The target is a replication initiation protein from Gammaproteobacteria, possibly just one domain of it. The site lies mainly on its beta strands, where aromatic and charged side chains sit beside backbone available for hydrogen bonding.

Target sequence: MSLKKINKSNMLVDASYQLSLWEQRLILAALSQIKPQTKVSKEVTISASNYAELMQISMKNAHRELYQAAEKLYERSVVIRHEDHTEEFRWIQKKAIYHKGEAKVSFTWSDDVLIYISELSGRFTSYRLADVAQLRTSYAIRIYELLMRFNKTKVRWIDLTDFRSLLKLEDKYPLFRDLNKWVIKPSIKEINTHSNLQVYFSTRKEGRNVSKLYFDFEEKKQMQFSFEKLISNKDEHGRTINEN

Starting nanobody: DVQLVESGGGLVNPGGSLRLSCAASGRTFSTAIMGWFRQAPGKEREFVVAIYRKGDTEDAVSLEGRFTISRDNAKNTVYLQINSLRPEDTAVYYCASDPRIVGGPTNDPDEYDYWGQGTLVTVSS

Residues are numbered sequentially along each chain, not by an antibody scheme. Every structure and binding outcome here was computed, not measured. Each round mutated the parent, the best design so far.

## Round 1: D56P and N107D

D56P with N107D was predicted to be deleterious. In CDR2, proline could not keep Asp56's hydrogen bond to target Trp157, and it lost contact with Tyr214. In CDR3, Asn107 had rested against target Arg204 and hydrogen-bonded to the Lys205 backbone, whereas aspartate only grazed Lys205.

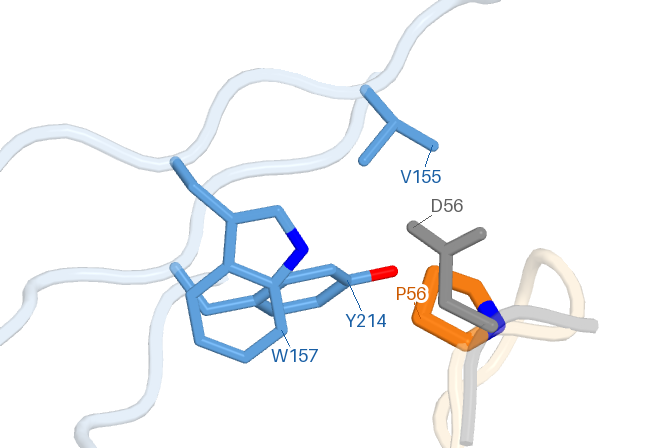
D56P near target Trp157 and Tyr214, with the old side chain gray, the new one orange and target residues blue. In every panel, a dashed line is a polar contact in that particular model; the text counts only contacts that most of the models share.

## Round 2: V102Y and G104S

Predicted binding was much weaker with V102Y and G104S, and the complex could not be modelled reliably. In CDR3, Val102 had nestled against target Lys185 and Ile188, while Gly104 paired with the Thr203 backbone. Either larger side chain may have crowded the loop.

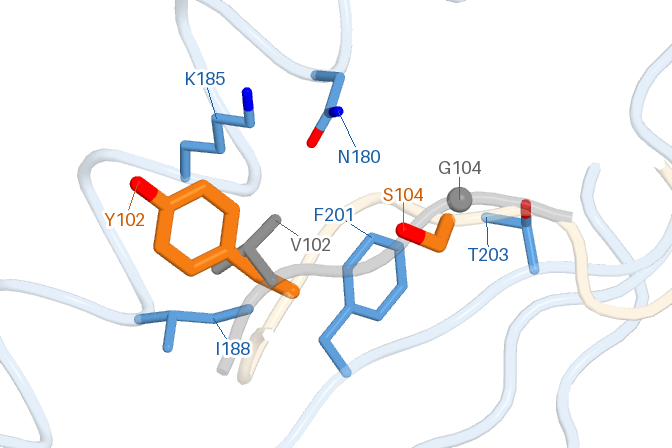
V102Y and G104S near target Lys185, Ile188 and Thr203.

## Round 3: D56L and G104Q

D56L plus G104Q was predicted to diminish binding sharply, leaving no trustworthy structure. Leucine removed the polar group that had bonded to target Trp157. Replacing Gly104 was common to this round and the last, suggesting that backbone pairing there needed glycine's small size or flexibility.

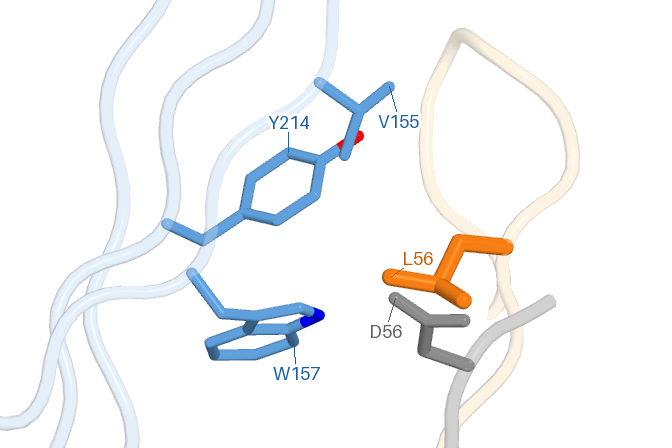
D56L near target Val155, Trp157 and Tyr214.

## Round 4: Y52F, I101F and N107Y

The Y52F, I101F and N107Y mutant was predicted to bind far more weakly. The original residues had touched target Trp157 and Tyr214, Tyr200, and Arg204, respectively. The new rings at 101 and 107 may have been too bulky, but the placement was too uncertain to tell.

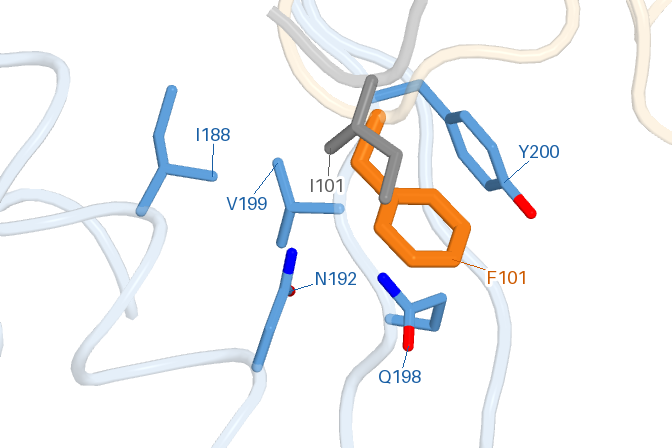
I101F near target Ile188, Val199 and Tyr200.

## Round 5: R53I, K54I and G103R

Together, R53I, K54I and G103R were predicted to be strongly deleterious. Binder Arg53 and Lys54 had formed salt bridges with target Asp216 and Glu218, which isoleucines cannot do. Arg103 made its own bridge to Asp216 and a hydrogen bond to Ser202, apparently without compensating.

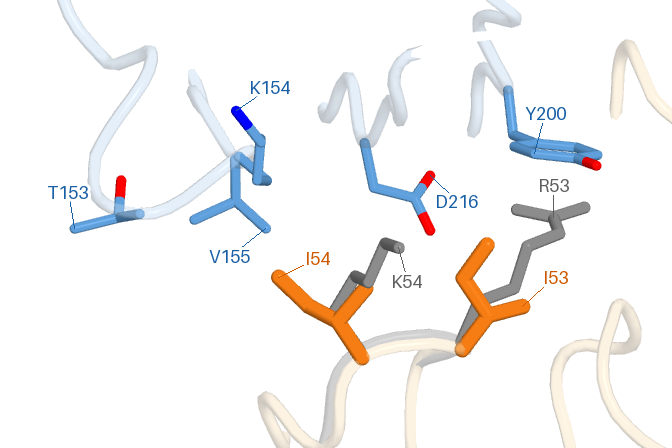
R53I and K54I near target Val155, Tyr200 and Asp216, with the old binder laid onto the new pose.

## Round 6: T31V and G103S

T31V with G103S was predicted to boost binding, and this design became the parent. In CDR1, valine kept threonine's contact with target Tyr200, offering the ring a less polar neighbour. Ser103 retained the backbone bond to target Phe201 and added contact with Ser202. These gains may have outweighed the loss of backbone bonds to target Thr203 and of binder Asp108's salt bridge to Lys205.

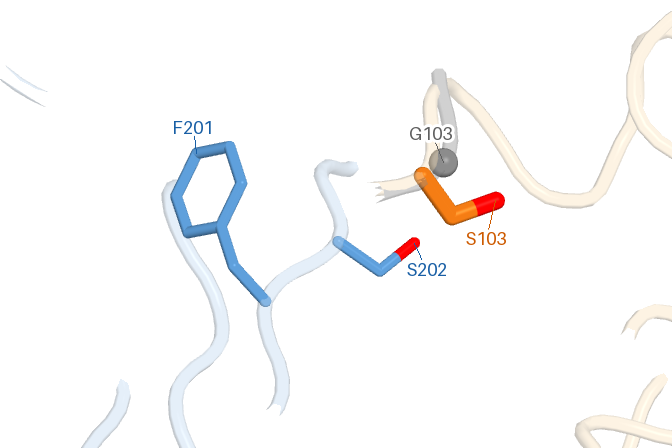
G103S beside target Phe201 and Ser202.

## Round 7: D56V and I101T

With D56V and I101T, predicted binding was weaker. Val56 gave up the hydrogen bond to target Trp157 and touched Val155 instead. Thr101 kept isoleucine's contacts with target Tyr200 and the Phe201 backbone, though with less nonpolar surface. Restoring binder Asp108's salt bridge was evidently not enough.

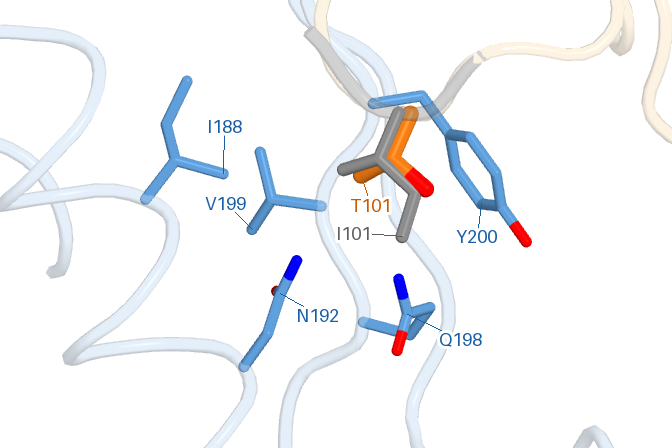
I101T near target Val199 and Tyr200.

## Round 8: I101T and T106G

Pairing I101T with T106G was predicted to diminish binding. Thr101 again preserved the old contacts, and Gly106, like threonine before it, only brushed target Ser202 and Thr203. Binder Asp108 regained its salt bridge, so the contacts did not explain the decline.

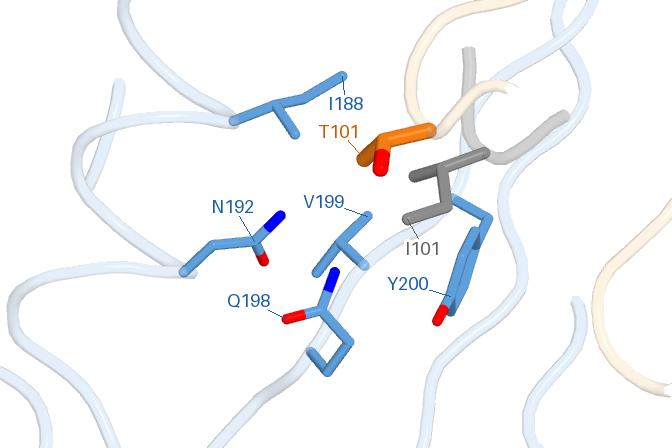
I101T near target Asn192 and Tyr200.

## Round 9: V31T, I33V and I101T

The combination of V31T, I33V and I101T was predicted to be deleterious. Both threonines still met target Tyr200, but shortening binder Ile33 removed its light touch on Ser202. Binder Ser103 gained hydrogen bonds, so the cost may have come from reduced nonpolar bulk.

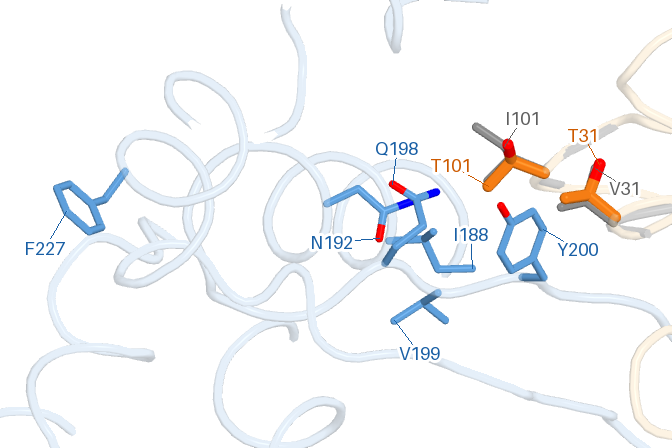
I101T and V31T near target Val199 and Tyr200.

## Round 10: D56V, E58M and T106G

Predicted binding was stronger with D56V, E58M and T106G, making this the new parent. Val56 traded the hydrogen bond to target Trp157 for nonpolar contact with Val155 and Tyr214. Met58 lay against target Arg204, as glutamate had. Gly106 and Gly104 paired with the target's Thr203 backbone, perhaps helped by a more flexible loop. D56V and T106G had each appeared in weaker designs containing I101T, so context probably mattered.

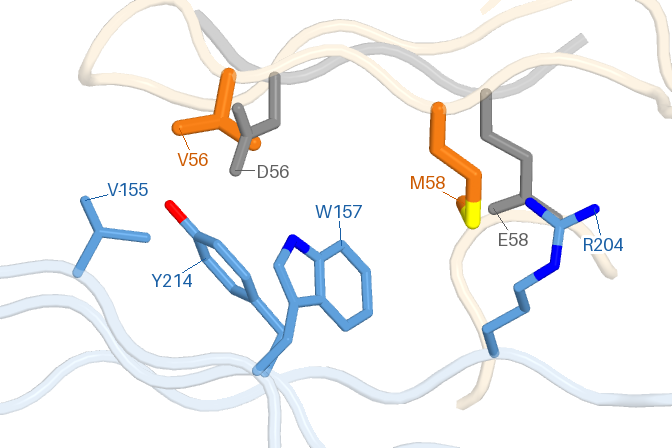
D56V and E58M near target Val155, Trp157, Arg204 and Tyr214.

## Round 11: S103G and N107D

S103G with N107D was predicted to be severely deleterious. Gly103 lost serine's contact with target Ser202. Asp107, as in round 1, abandoned target Arg204 and the hydrogen bond to Lys205, despite their positive charges. Binder Asp59, Gly104 and Pro105 also lost contacts, suggesting a wider loosening along the strand.

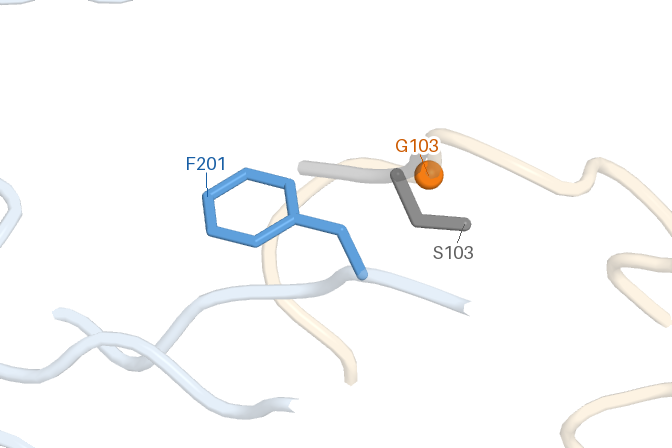
S103G beside target Phe201, with the old binder laid onto the new pose.

## Round 12: D98N, I101T and S103G

A design carrying D98N, I101T and S103G was predicted to bind more weakly. Binder position 98 made no lasting target contact before or after, and Thr101 kept isoleucine's partners. Gly103 held the backbone bond to target Phe201 but again lost Ser202.

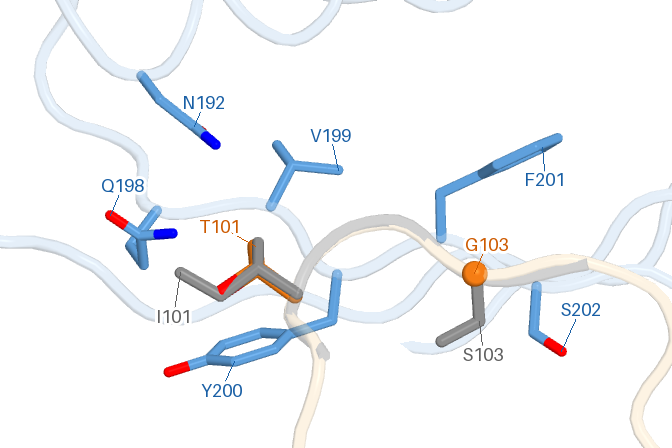
I101T and S103G near target Tyr200, Phe201 and Ser202.

## Round 13: D98N and I101T

D98N and I101T were predicted to be about neutral, and the parent stayed. Contacts at both positions were unchanged, while binder Ser103 swapped its contact with target Ser202 for a hydrogen bond to the Phe201 backbone. This design differed from round 12 only in keeping Ser103, which pointed to a benefit from serine over glycine.

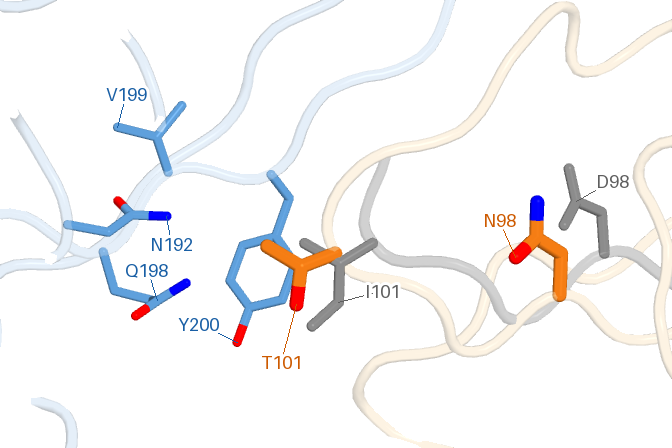
I101T and D98N, with target Val199 and Tyr200.

## Round 14: I33T and D98N

Predicted binding was far weaker after I33T and D98N, with no dependable model of the complex. Since D98N had just been tolerated, I33T was the likelier cause. Binder Ile33 had only skimmed target Ser202, so its role may have been to support the nanobody's own loops.

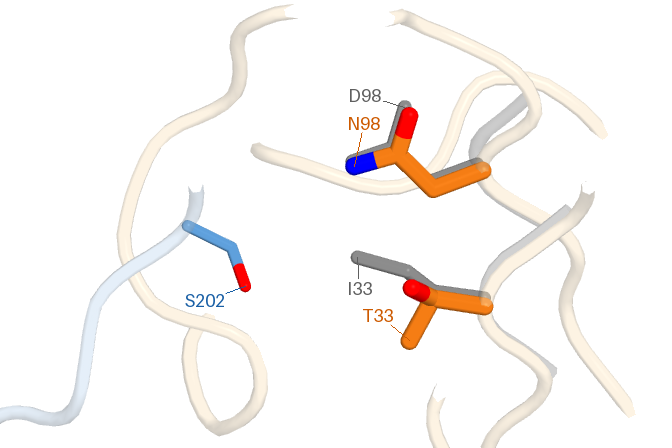
I33T and D98N, with target Ser202.

## Round 15: I101T and E111G

I101T with E111G was predicted to be beneficial, and both were carried forward. The nanobody shifted, leaving Thr101 only lightly against target Val199 and Tyr200. Binder Ala32 and Tyr52 now met Tyr200, and Tyr52 hydrogen-bonded to Ser202. Position 111 had no stable target contact with either side chain, so glycine may have acted indirectly by letting CDR3 settle differently.

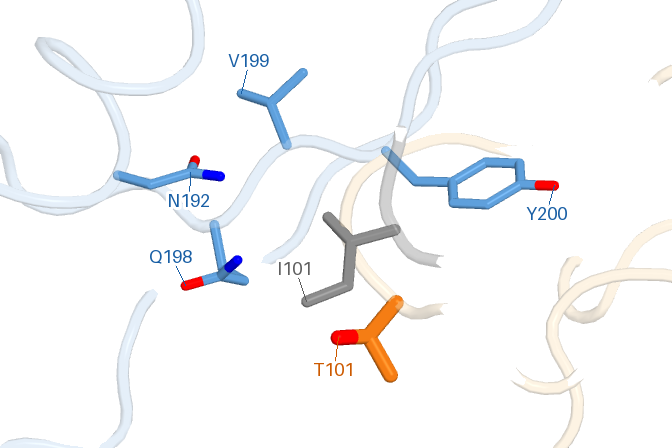
I101T near target Gln198, Val199 and Tyr200.

## Round 16: T101M, V102W and P105W

T101M, V102W and P105W were predicted to diminish binding greatly, and no convincing pose emerged. Val102 had paired with the target's Phe201 backbone, while Thr101 and Pro105 had made only glancing contacts. The larger side chains probably did not fit a loop lying so close to the strand.

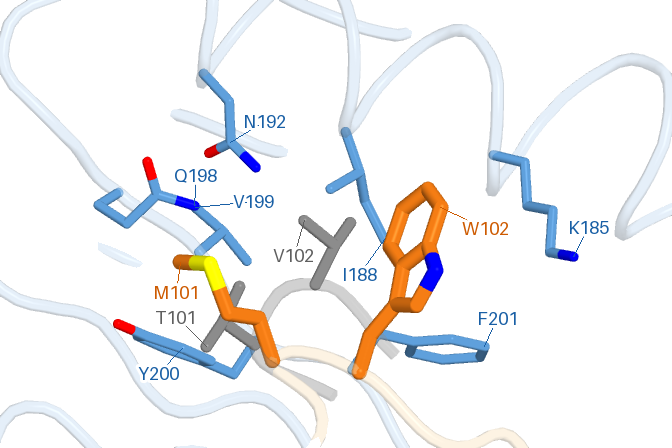
V102W and T101M near target Ile188, Tyr200 and Phe201.

## What the predictions favor

The best design came from round 15 and carried T31V, D56V, E58M, I101T, G103S, T106G and E111G. It was predicted to bind far more tightly than the start, with a confidently modelled interface.

Final nanobody: DVQLVESGGGLVNPGGSLRLSCAASGRTFSVAIMGWFRQAPGKEREFVVAIYRKGVTMDAVSLEGRFTISRDNAKNTVYLQINSLRPEDTAVYYCASDPRTVSGPGNDPDGYDYWGQGTLVTVSS

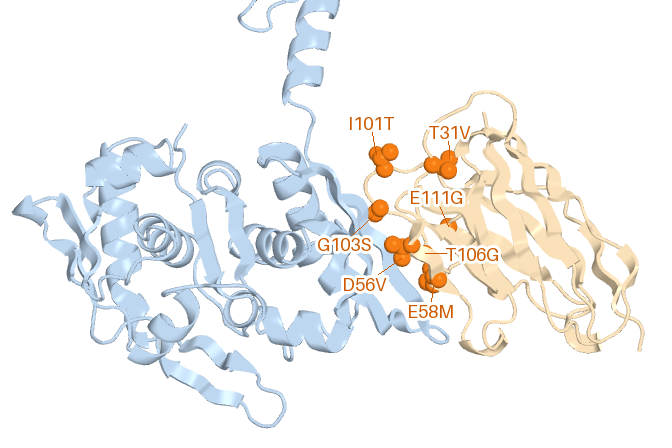
The final complex, with the target pale blue, the binder pale orange and side chains that differ from the start as orange spheres.

The predictions favor a slim CDR3 running along the target's strand, with Val102 and Gly104 bonded to the Phe201 backbone and serine at 103. At the loop's far end, they favor Asn107 against target Arg204 and the Lys205 backbone, with Asp108 pairing with Lys205's charge.

In CDR2, they favor Tyr52 among target Trp157, Tyr200 and Tyr214, and nonpolar Val56 and Met58 covering target Val155, Trp157 and Arg204. Positive side chains at binder 53 and 54 suit the acidic patch around target Asp216.

Most mutations were tested in groups, so individual effects remain inferences. Even so, the predictions argue against bulky aromatics at binder 101, 102, 105 and 107, replacing Gly104, aspartate at 107, trimming Ile33, or removing CDR2's positive charges.